Q: The target is an ABM domain-containing protein from Prymnesiophyceae, possibly just one domain of it.

Target sequence: MGWVLSIKMTFGSAAERDRFGELFRPLAEWVTANEPNTLAYDLLLSDKDECVACVFERYATKADLATHQQSEPFKAFKAGLAEAEAAGTIHRVSVDGHSFNEAQVGHMQRRG

Starting nanobody, numbered sequentially rather than by an antibody scheme: EVQLVESGGGLVQAGGSLRLSCVASGIELNDSLHAWYRQPPGNERDWVATIYDETTYYADSVKGRFTVSRDNAKNTLYLQMNSLEPEDTATYYCWDDDNFIWGQGTLVTVSS

Backbone model:
């Protein structure tokens, strides 16, 4: 049963959201190539507020999140984020994360 | 259940010191990114300090006065606040970036 994590972030400016995207992209590319149990790992940009983005993650199981968080690319991303926040080049004004079990409603077939 | 509980706030005169504690349960605070934020009355939540692995980061307004630390044996995050100023008056929150959890906050009031 799939397990989903949604992390909505509001940044101090559009430039800071863009900078987050630049920091996030190498991690997302590595995840795509190397984590078969991470079934989605998307950066989503609000079409209403240029300071808002969401990271959407789907895992085969909840335990796969722990595996993902132990990876060296994840650790490098977190260190880069901490450094950017300390330098004032990224400010996360708010972070709203929530997790979900898939309800298997709306998608009746898996797309292989 | 995963929970962060802050304590150690109170009323203190300018120039004084306080030590805040954030006790975690349901998670381990080992190498994860943890932070202190504060929300001054009538204002948005502001970043104060971060610890990730053994590296610490501080907002310019608190550098040299505040120290963040972590005691893994007690599963507790600390914020040592020295040379307090009235502008430091706020509700202080601890944050776990891996689990997206805020504590409930502890109020610090610094009087002139």
């Amino acid at each position: 049963m799939g397990w989903v994590l949604s992390i909505k972030m509001t940044f101090g400016s559009a430039a800071e959201r863009d900078r987050f995207g630049e920091l996030f992209r190498p991690l997302a590319e590595w995840v795509t190539a190397n984590e078969p149990n991470t079934l989605a790992y998307d950066l989503l940009l609000s079409d209403k507020d240029e300071c808002v983005a969401c990271v959407f993650e789907r895992y085969a199981t909840k335990a796969d999140l722990a595996t993902h968080q132990q990876s060296e690319p994840f650790k490098a991303f977190k260190a880069g984020l901490a450094e950017a926040e300390a330098a004032g080049t990224i400010h996360r004004v708010s972070v709203d994360g929530h997790s979900f079990n898939e309800a298997q409603v709306g998608h009746m077939q898996r797309r292989g | 259940e995963v929970q962060l509980v802050e304590s150690g706030g109170g009323l203190v005169q300018a120039g004084g010191s306080l030590r805040l504690s954030c006790v975690a349960s349901g998670i381990e605070l080992n190498d994860s990114l943890h932070a202190w934020y504060r929300q001054p009355p009538g204002n948005e939540r502001d970043w104060v300090a971060t610890i990730y692995d053994e590296t610490t980061y501080y907002a310019d307004s608190v550098k040299g006065r505040f120290t963040v630390s972590r005691d893994n044996a007690k599963n507790t995050l600390y914020l040592q606040m020295n040379s307090l100023e009235p502008e430091d008056t706020a509700t202080y929150y601890c944050w776990d970036d891996d689990n997206f959890i805020w504590g409930q906050g502890t109020l610090v009031t610094v009087s002139s």

A: Every structure and every change in binding discussed here is a computed prediction, not a measurement.

Q: The first round mutates the nanobody from L to V at position 33 and from D to S at position 97. What happens?

A: Predicted affinity is much lower, so the starting design remains the parent. There, L33 in CDR1 rests against the target's K78 and A82, while D97 in CDR3 forms salt bridges with the target's K78 and R92. The mutant cannot be placed on the target with confidence. The shorter side chain, the lost charge or both could be responsible.

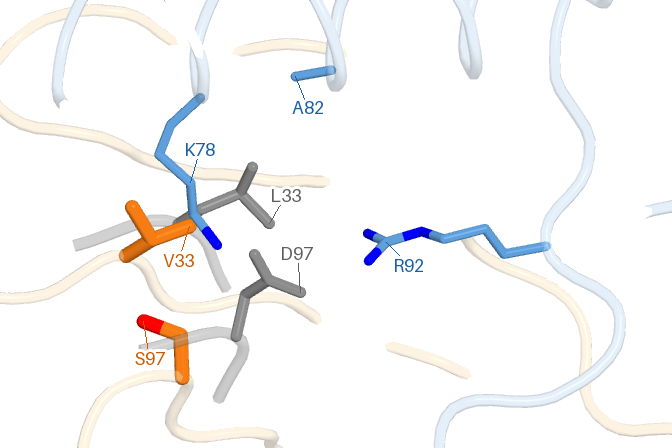
L33V and D97S near the target's K78, A82 and R92, with old side chains gray, new ones orange and target residues blue. Throughout, dashed lines are the polar contacts of just the one model drawn; only those that persist from model to model count as bonds in the text.

Q: What about D to G at position 98, in CDR3?

A: Predicted affinity is about the same, and the parent stays. Glycine gives up the salt bridge to the target's K78 and the packing against Q69, but keeps the backbone hydrogen bond to Q69, which needs no side chain. Elsewhere, the nanobody's W47 reaches the target's E85, and its F100 leaves the target's G97. The aspartate seems dispensable.

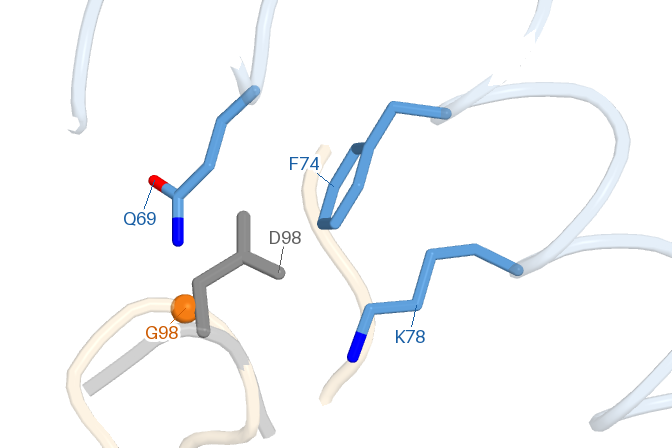
D98G with the target's Q69, F74 and K78.

Q: And Y to L at position 52, together with D to Y at position 97?

A: The pair gives lower predicted affinity and is dropped. In CDR2, leucine still lies against the target's K78 and A79 but lacks tyrosine's hydrogen bond to the K75 backbone. Y97 touches the target's F74 and K78, with no charge to pair with K78 or R92. Losing those salt bridges is a plausible cause, though neither mutation is isolated.

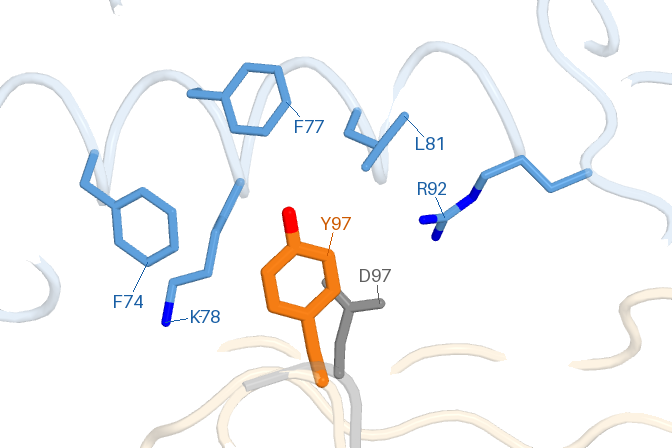
D97Y among the target's F74, F77, K78, L81 and R92.

Q: How does D to E at position 98 fare?

A: It leaves predicted affinity essentially unchanged and is not kept. Glutamate retains the backbone hydrogen bond and packing with the target's Q69, but despite its charge it makes no salt bridge with K78. Like glycine, it suggests that this particular bridge adds little.

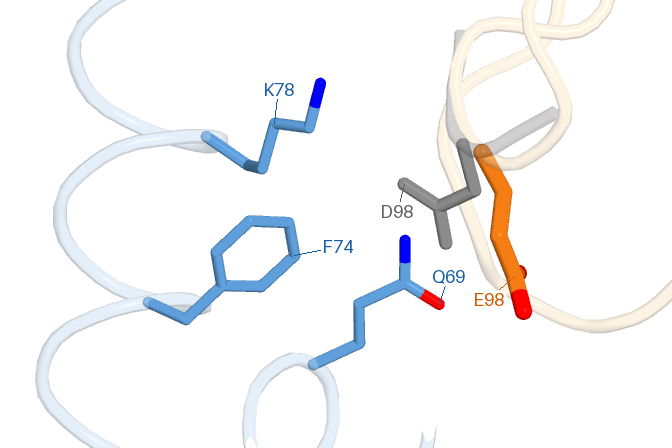
D98E beside the target's Q69, F74 and K78.

Q: What comes of L to F at position 33?

A: Predicted affinity is higher, and this design becomes the parent. Phenylalanine meets the same target residues as leucine, K78 and A82, so no new partner explains the gain. Its broad ring may cover this stretch of helix better, since alanine is small and lysine has a long hydrocarbon stem beneath its charge.

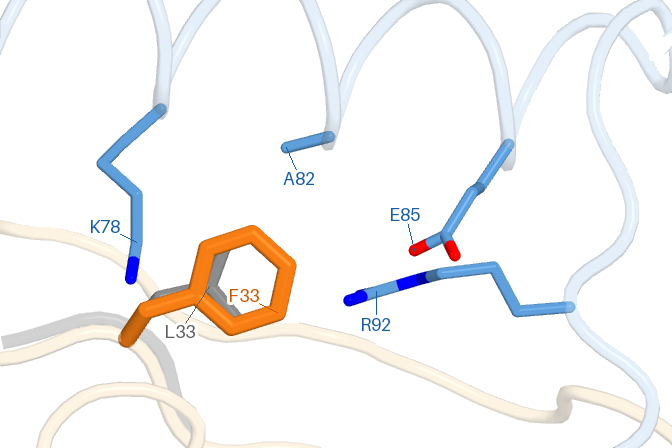
L33F with the target's K78, A82, E85 and R92.

Q: Does N to H at position 99 make a difference?

A: There is no real change in predicted affinity, so N99 stays. Although the position lies in CDR3, neither side chain makes lasting contact with the target.

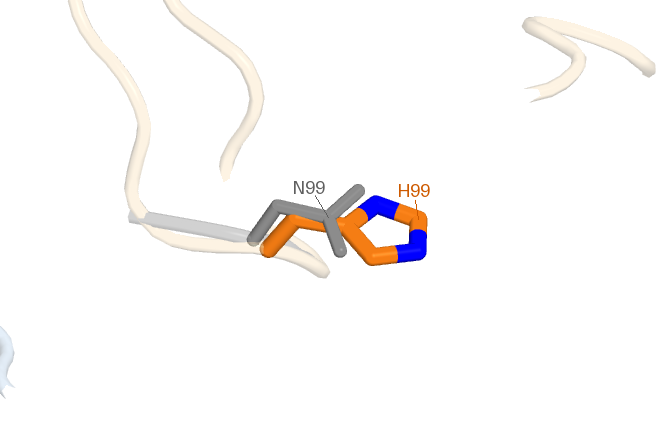
N99H, with no target residue close enough to draw.

Q: Next come T to A at position 50 and D to S at position 97. What is the result?

A: Predicted affinity is far lower, and both are discarded. The nanobody's T50, in CDR2, only grazes the target's A82. D97, by contrast, now has a backbone hydrogen bond to the target's K78 as well as its packing and its salt bridges to K78 and R92. The mutant has no reliable modelled position. S97 is the likelier cause, since round one shares both that mutation and this result, but neither round tests it alone.

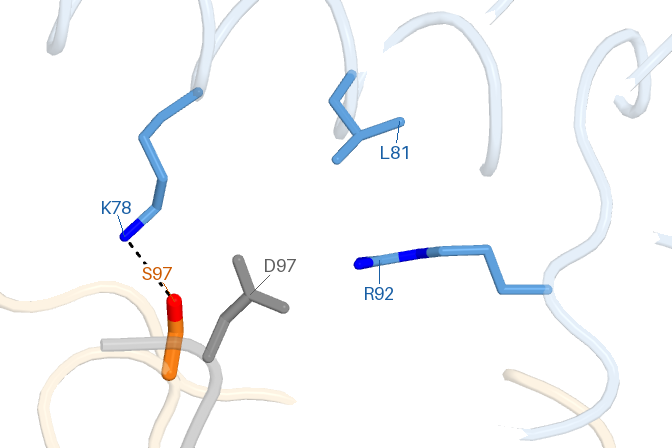
D97S near the target's K78, L81 and R92.

Q: What about S to G at position 32, with Y to L at position 52?

A: Together they give higher predicted affinity, and both join F33 in the new parent. Position 32, in CDR1, stays clear of the target either way. L52 covers the target's K78 and A79 as tyrosine does, and in the F33 design tyrosine already lacks its hydrogen bond to K75. The nanobody's D97 loses some packing against K78.

These contacts do not explain the gain. Glycine may let the loop settle differently, or leucine may fit the helix more neatly. Leucine's presence here does make Y97 the stronger suspect in round three.

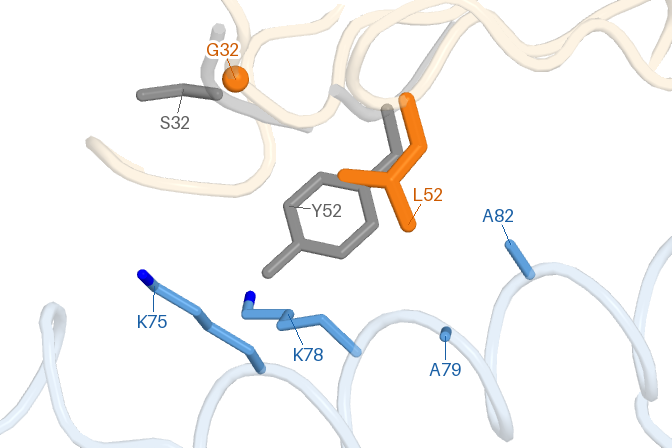
Y52L and S32G, shown with the target's K75, K78, A79 and A82.

Q: What does F to I at position 100 do?

A: Predicted affinity holds about level, and the parent keeps F100. This CDR3 residue sits on the target's strands, against L5, I7 and G97. Isoleucine misses L5 but still reaches the others, so a smaller hydrophobic side chain appears sufficient on this nonpolar patch.

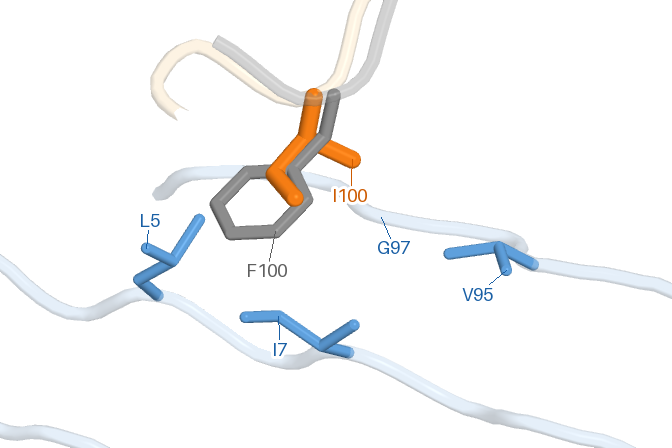
F100I against the target's L5, I7, V95 and G97.

Q: And N to G at position 30, combined with F to I at position 100?

A: Again predicted affinity is about the same, and neither is adopted. I100 lies on the target's I7 and G97 as before, while position 30 in CDR1 has no stable contact as asparagine or glycine. Comparison with the previous round suggests that G30 adds nothing noticeable.

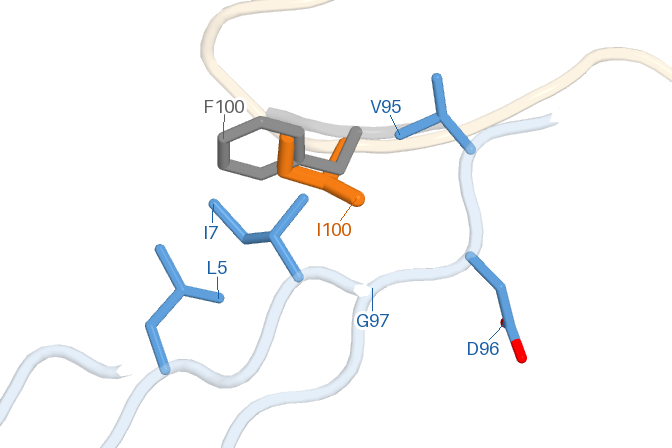
F100I with the target's L5, I7, V95, D96 and G97.

Q: How does N to H at position 99 fare on the current parent?

A: It leaves predicted affinity roughly where it is, and is set aside. Histidine, like asparagine, finds no lasting partner. The neighbouring F100 picks up a contact with the target's V95, without evident benefit.

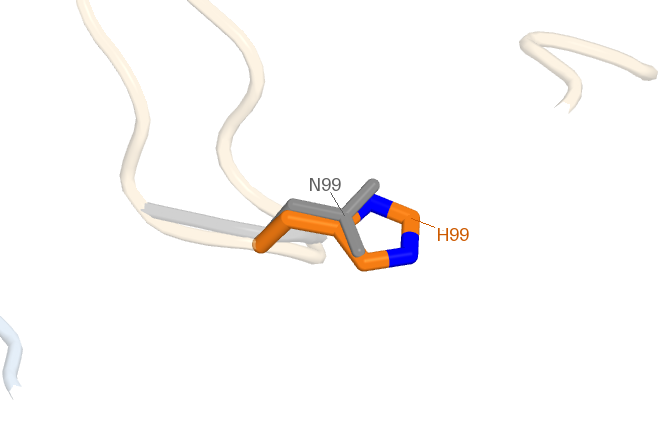
N99H on the current parent, with no target residue near enough to show.

Q: What happens with F to E at position 33 and D to N at position 98?

A: Predicted affinity is lower, so the parent stands. E33 gains a salt bridge with the target's K78 but loses contact with A82. N98 keeps the backbone hydrogen bond to the target's Q69. Meanwhile, the nanobody's D97 loses its backbone hydrogen bond to K78 and its salt bridge with R92.

Since position 98 tolerates other substitutions, suspicion falls on E33, though it is not isolated. It removes nonpolar surface and may compete with D97 for the same lysine.

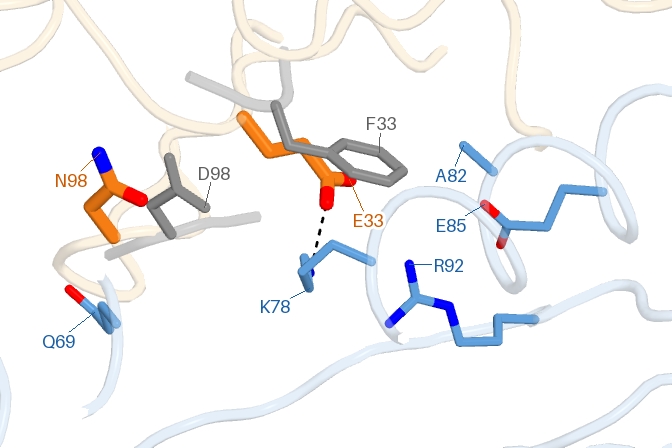
F33E and D98N with the target's Q69, K78, A82, E85 and R92.

Q: What about D to F at position 97, along with F to Y at position 100?

A: This combination has lower predicted affinity and is not carried forward. Y100 keeps phenylalanine's contacts with the target's L5, I7 and G97. F97 nestles against the target's F74, K78 and L81, but gives up the backbone hydrogen bond and the salt bridges. As with Y97, aromatic packing seems a poor trade for charge pairing, although a hydroxyl on the nonpolar patch at position 100 could also cost something.

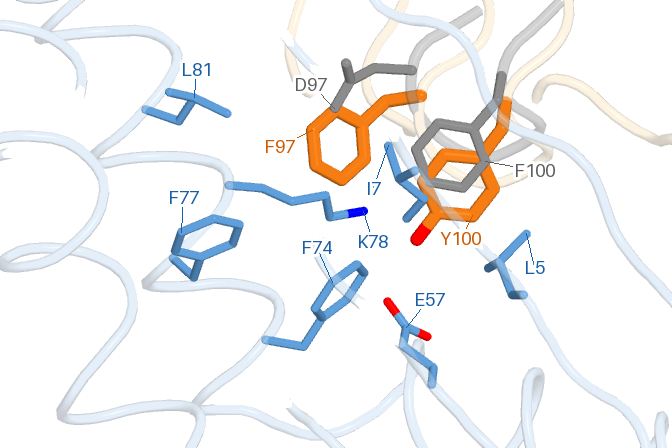
D97F and F100Y among the target's L5, I7, E57, F74, F77, K78 and L81.

Q: How does F to M at position 33 compare?

A: The two are about equal in predicted affinity, and F33 stays. Methionine also lies across the target's K78 and A82, and the nanobody's F100 gains contact with the target's V95. A ring is apparently unnecessary. Both side chains can reach further than leucine, which may be what this nonpolar site favors.

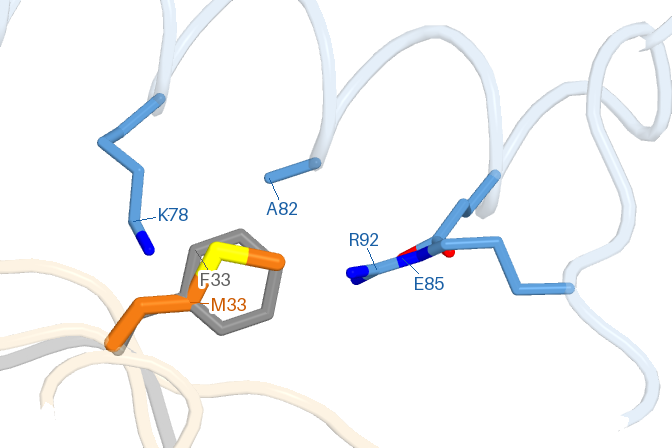
F33M near the target's K78, A82, E85 and R92.

Q: And L to D at position 52?

A: Predicted affinity is much lower, so L52 is retained. Leucine rests on the target's K78 and A79, whereas aspartate holds no lasting contact, even with a lysine nearby. The site probably offers nonpolar surface, which tyrosine or leucine can cover but a short, charged side chain that prefers water cannot.

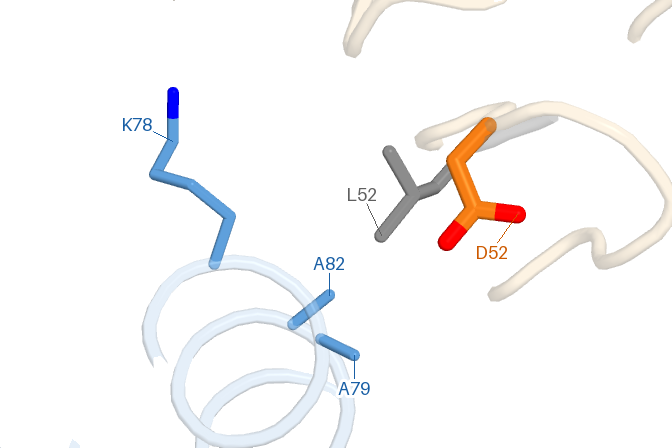
L52D beside the target's K78, A79 and A82.

Q: What follows from Y to N at position 57?

A: The mutant is far lower in predicted affinity and is discarded. Y57, in CDR2, stretches along the target's helix over A82, E83 and A86, while asparagine reaches only A86. A new contact between the nanobody's W102 and the target's V95 does not compensate. The small alanines likely leave a shallow surface that takes a large side chain to cover.

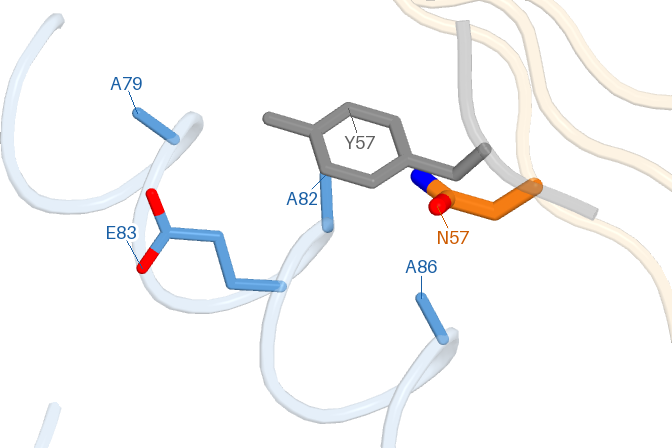
Y57N with the target's A79, A82, E83 and A86.

Q: What about Y to R at position 57?

A: Predicted affinity is lower, though by less than with asparagine, and the parent keeps Y57. Arginine spans the target's A82, E83 and A86 and adds a salt bridge with E83. Its length presumably preserves some coverage, but a flexible, charged chain may match the alanines less well than a flat ring, and salt bridges exposed to water often contribute little.

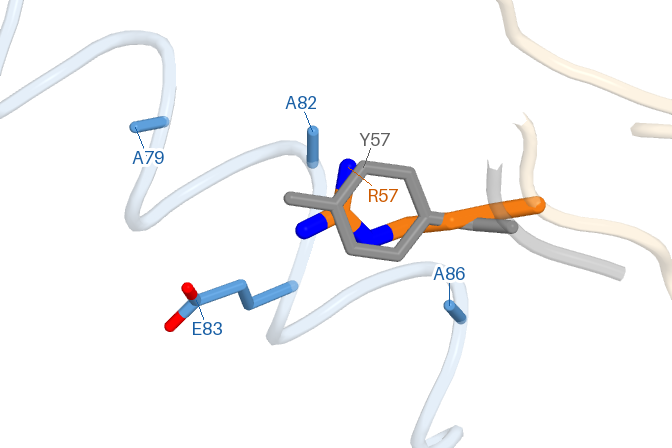
Y57R along the target's A79, A82, E83 and A86.

Q: Which design is best overall?

A: It is the parent from round eight, carrying S to G at position 32, L to F at position 33 and Y to L at position 52. Its predicted affinity is higher than the starting design's, and its interface is modelled with moderate confidence.

Final sequence: EVQLVESGGGLVQAGGSLRLSCVASGIELNDGFHAWYRQPPGNERDWVATILDETTYYADSVKGRFTVSRDNAKNTLYLQMNSLEPEDTATYYCWDDDNFIWGQGTLVTVSS

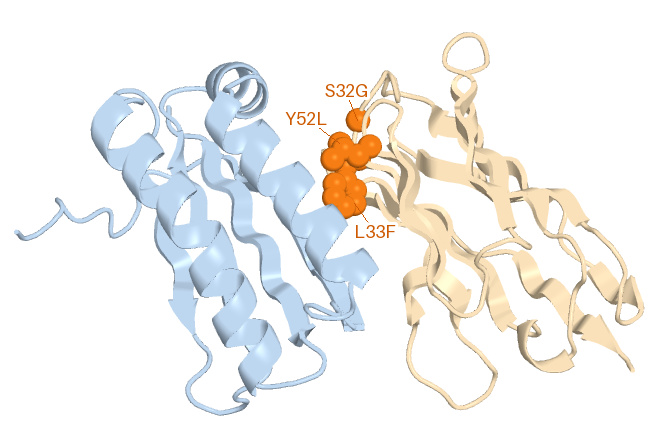
The whole final complex, with the target pale blue, the nanobody pale orange and side chains that differ from the start as orange spheres.

Q: What does this target want from a binder?

A: The predictions favor nonpolar coverage of the target's helix from K78 to A86. On the nanobody, that means phenylalanine or methionine at position 33, a hydrophobic residue such as leucine at 52, and tyrosine at 57. They also favor aspartate at 97, paired with the target's K78 and R92. Every design without it has lower predicted affinity, though each carries a second mutation.

On the target's strands, phenylalanine or isoleucine suits the nanobody's position 100. The nanobody's W95 and W102 meet the target's V95, and its W47 meets E85 and A86, but these tryptophans are never varied. Position 98 binds the target's Q69 through its backbone in the models and tolerates other side chains, while the substitutions at 30 and 99 matter little.

The predictions argue against short polar or charged residues at 52 and 57, against replacing D97 with serine or an aromatic ring, and probably against an acid at 33. They also discourage trading nonpolar coverage of the helix for a new salt bridge.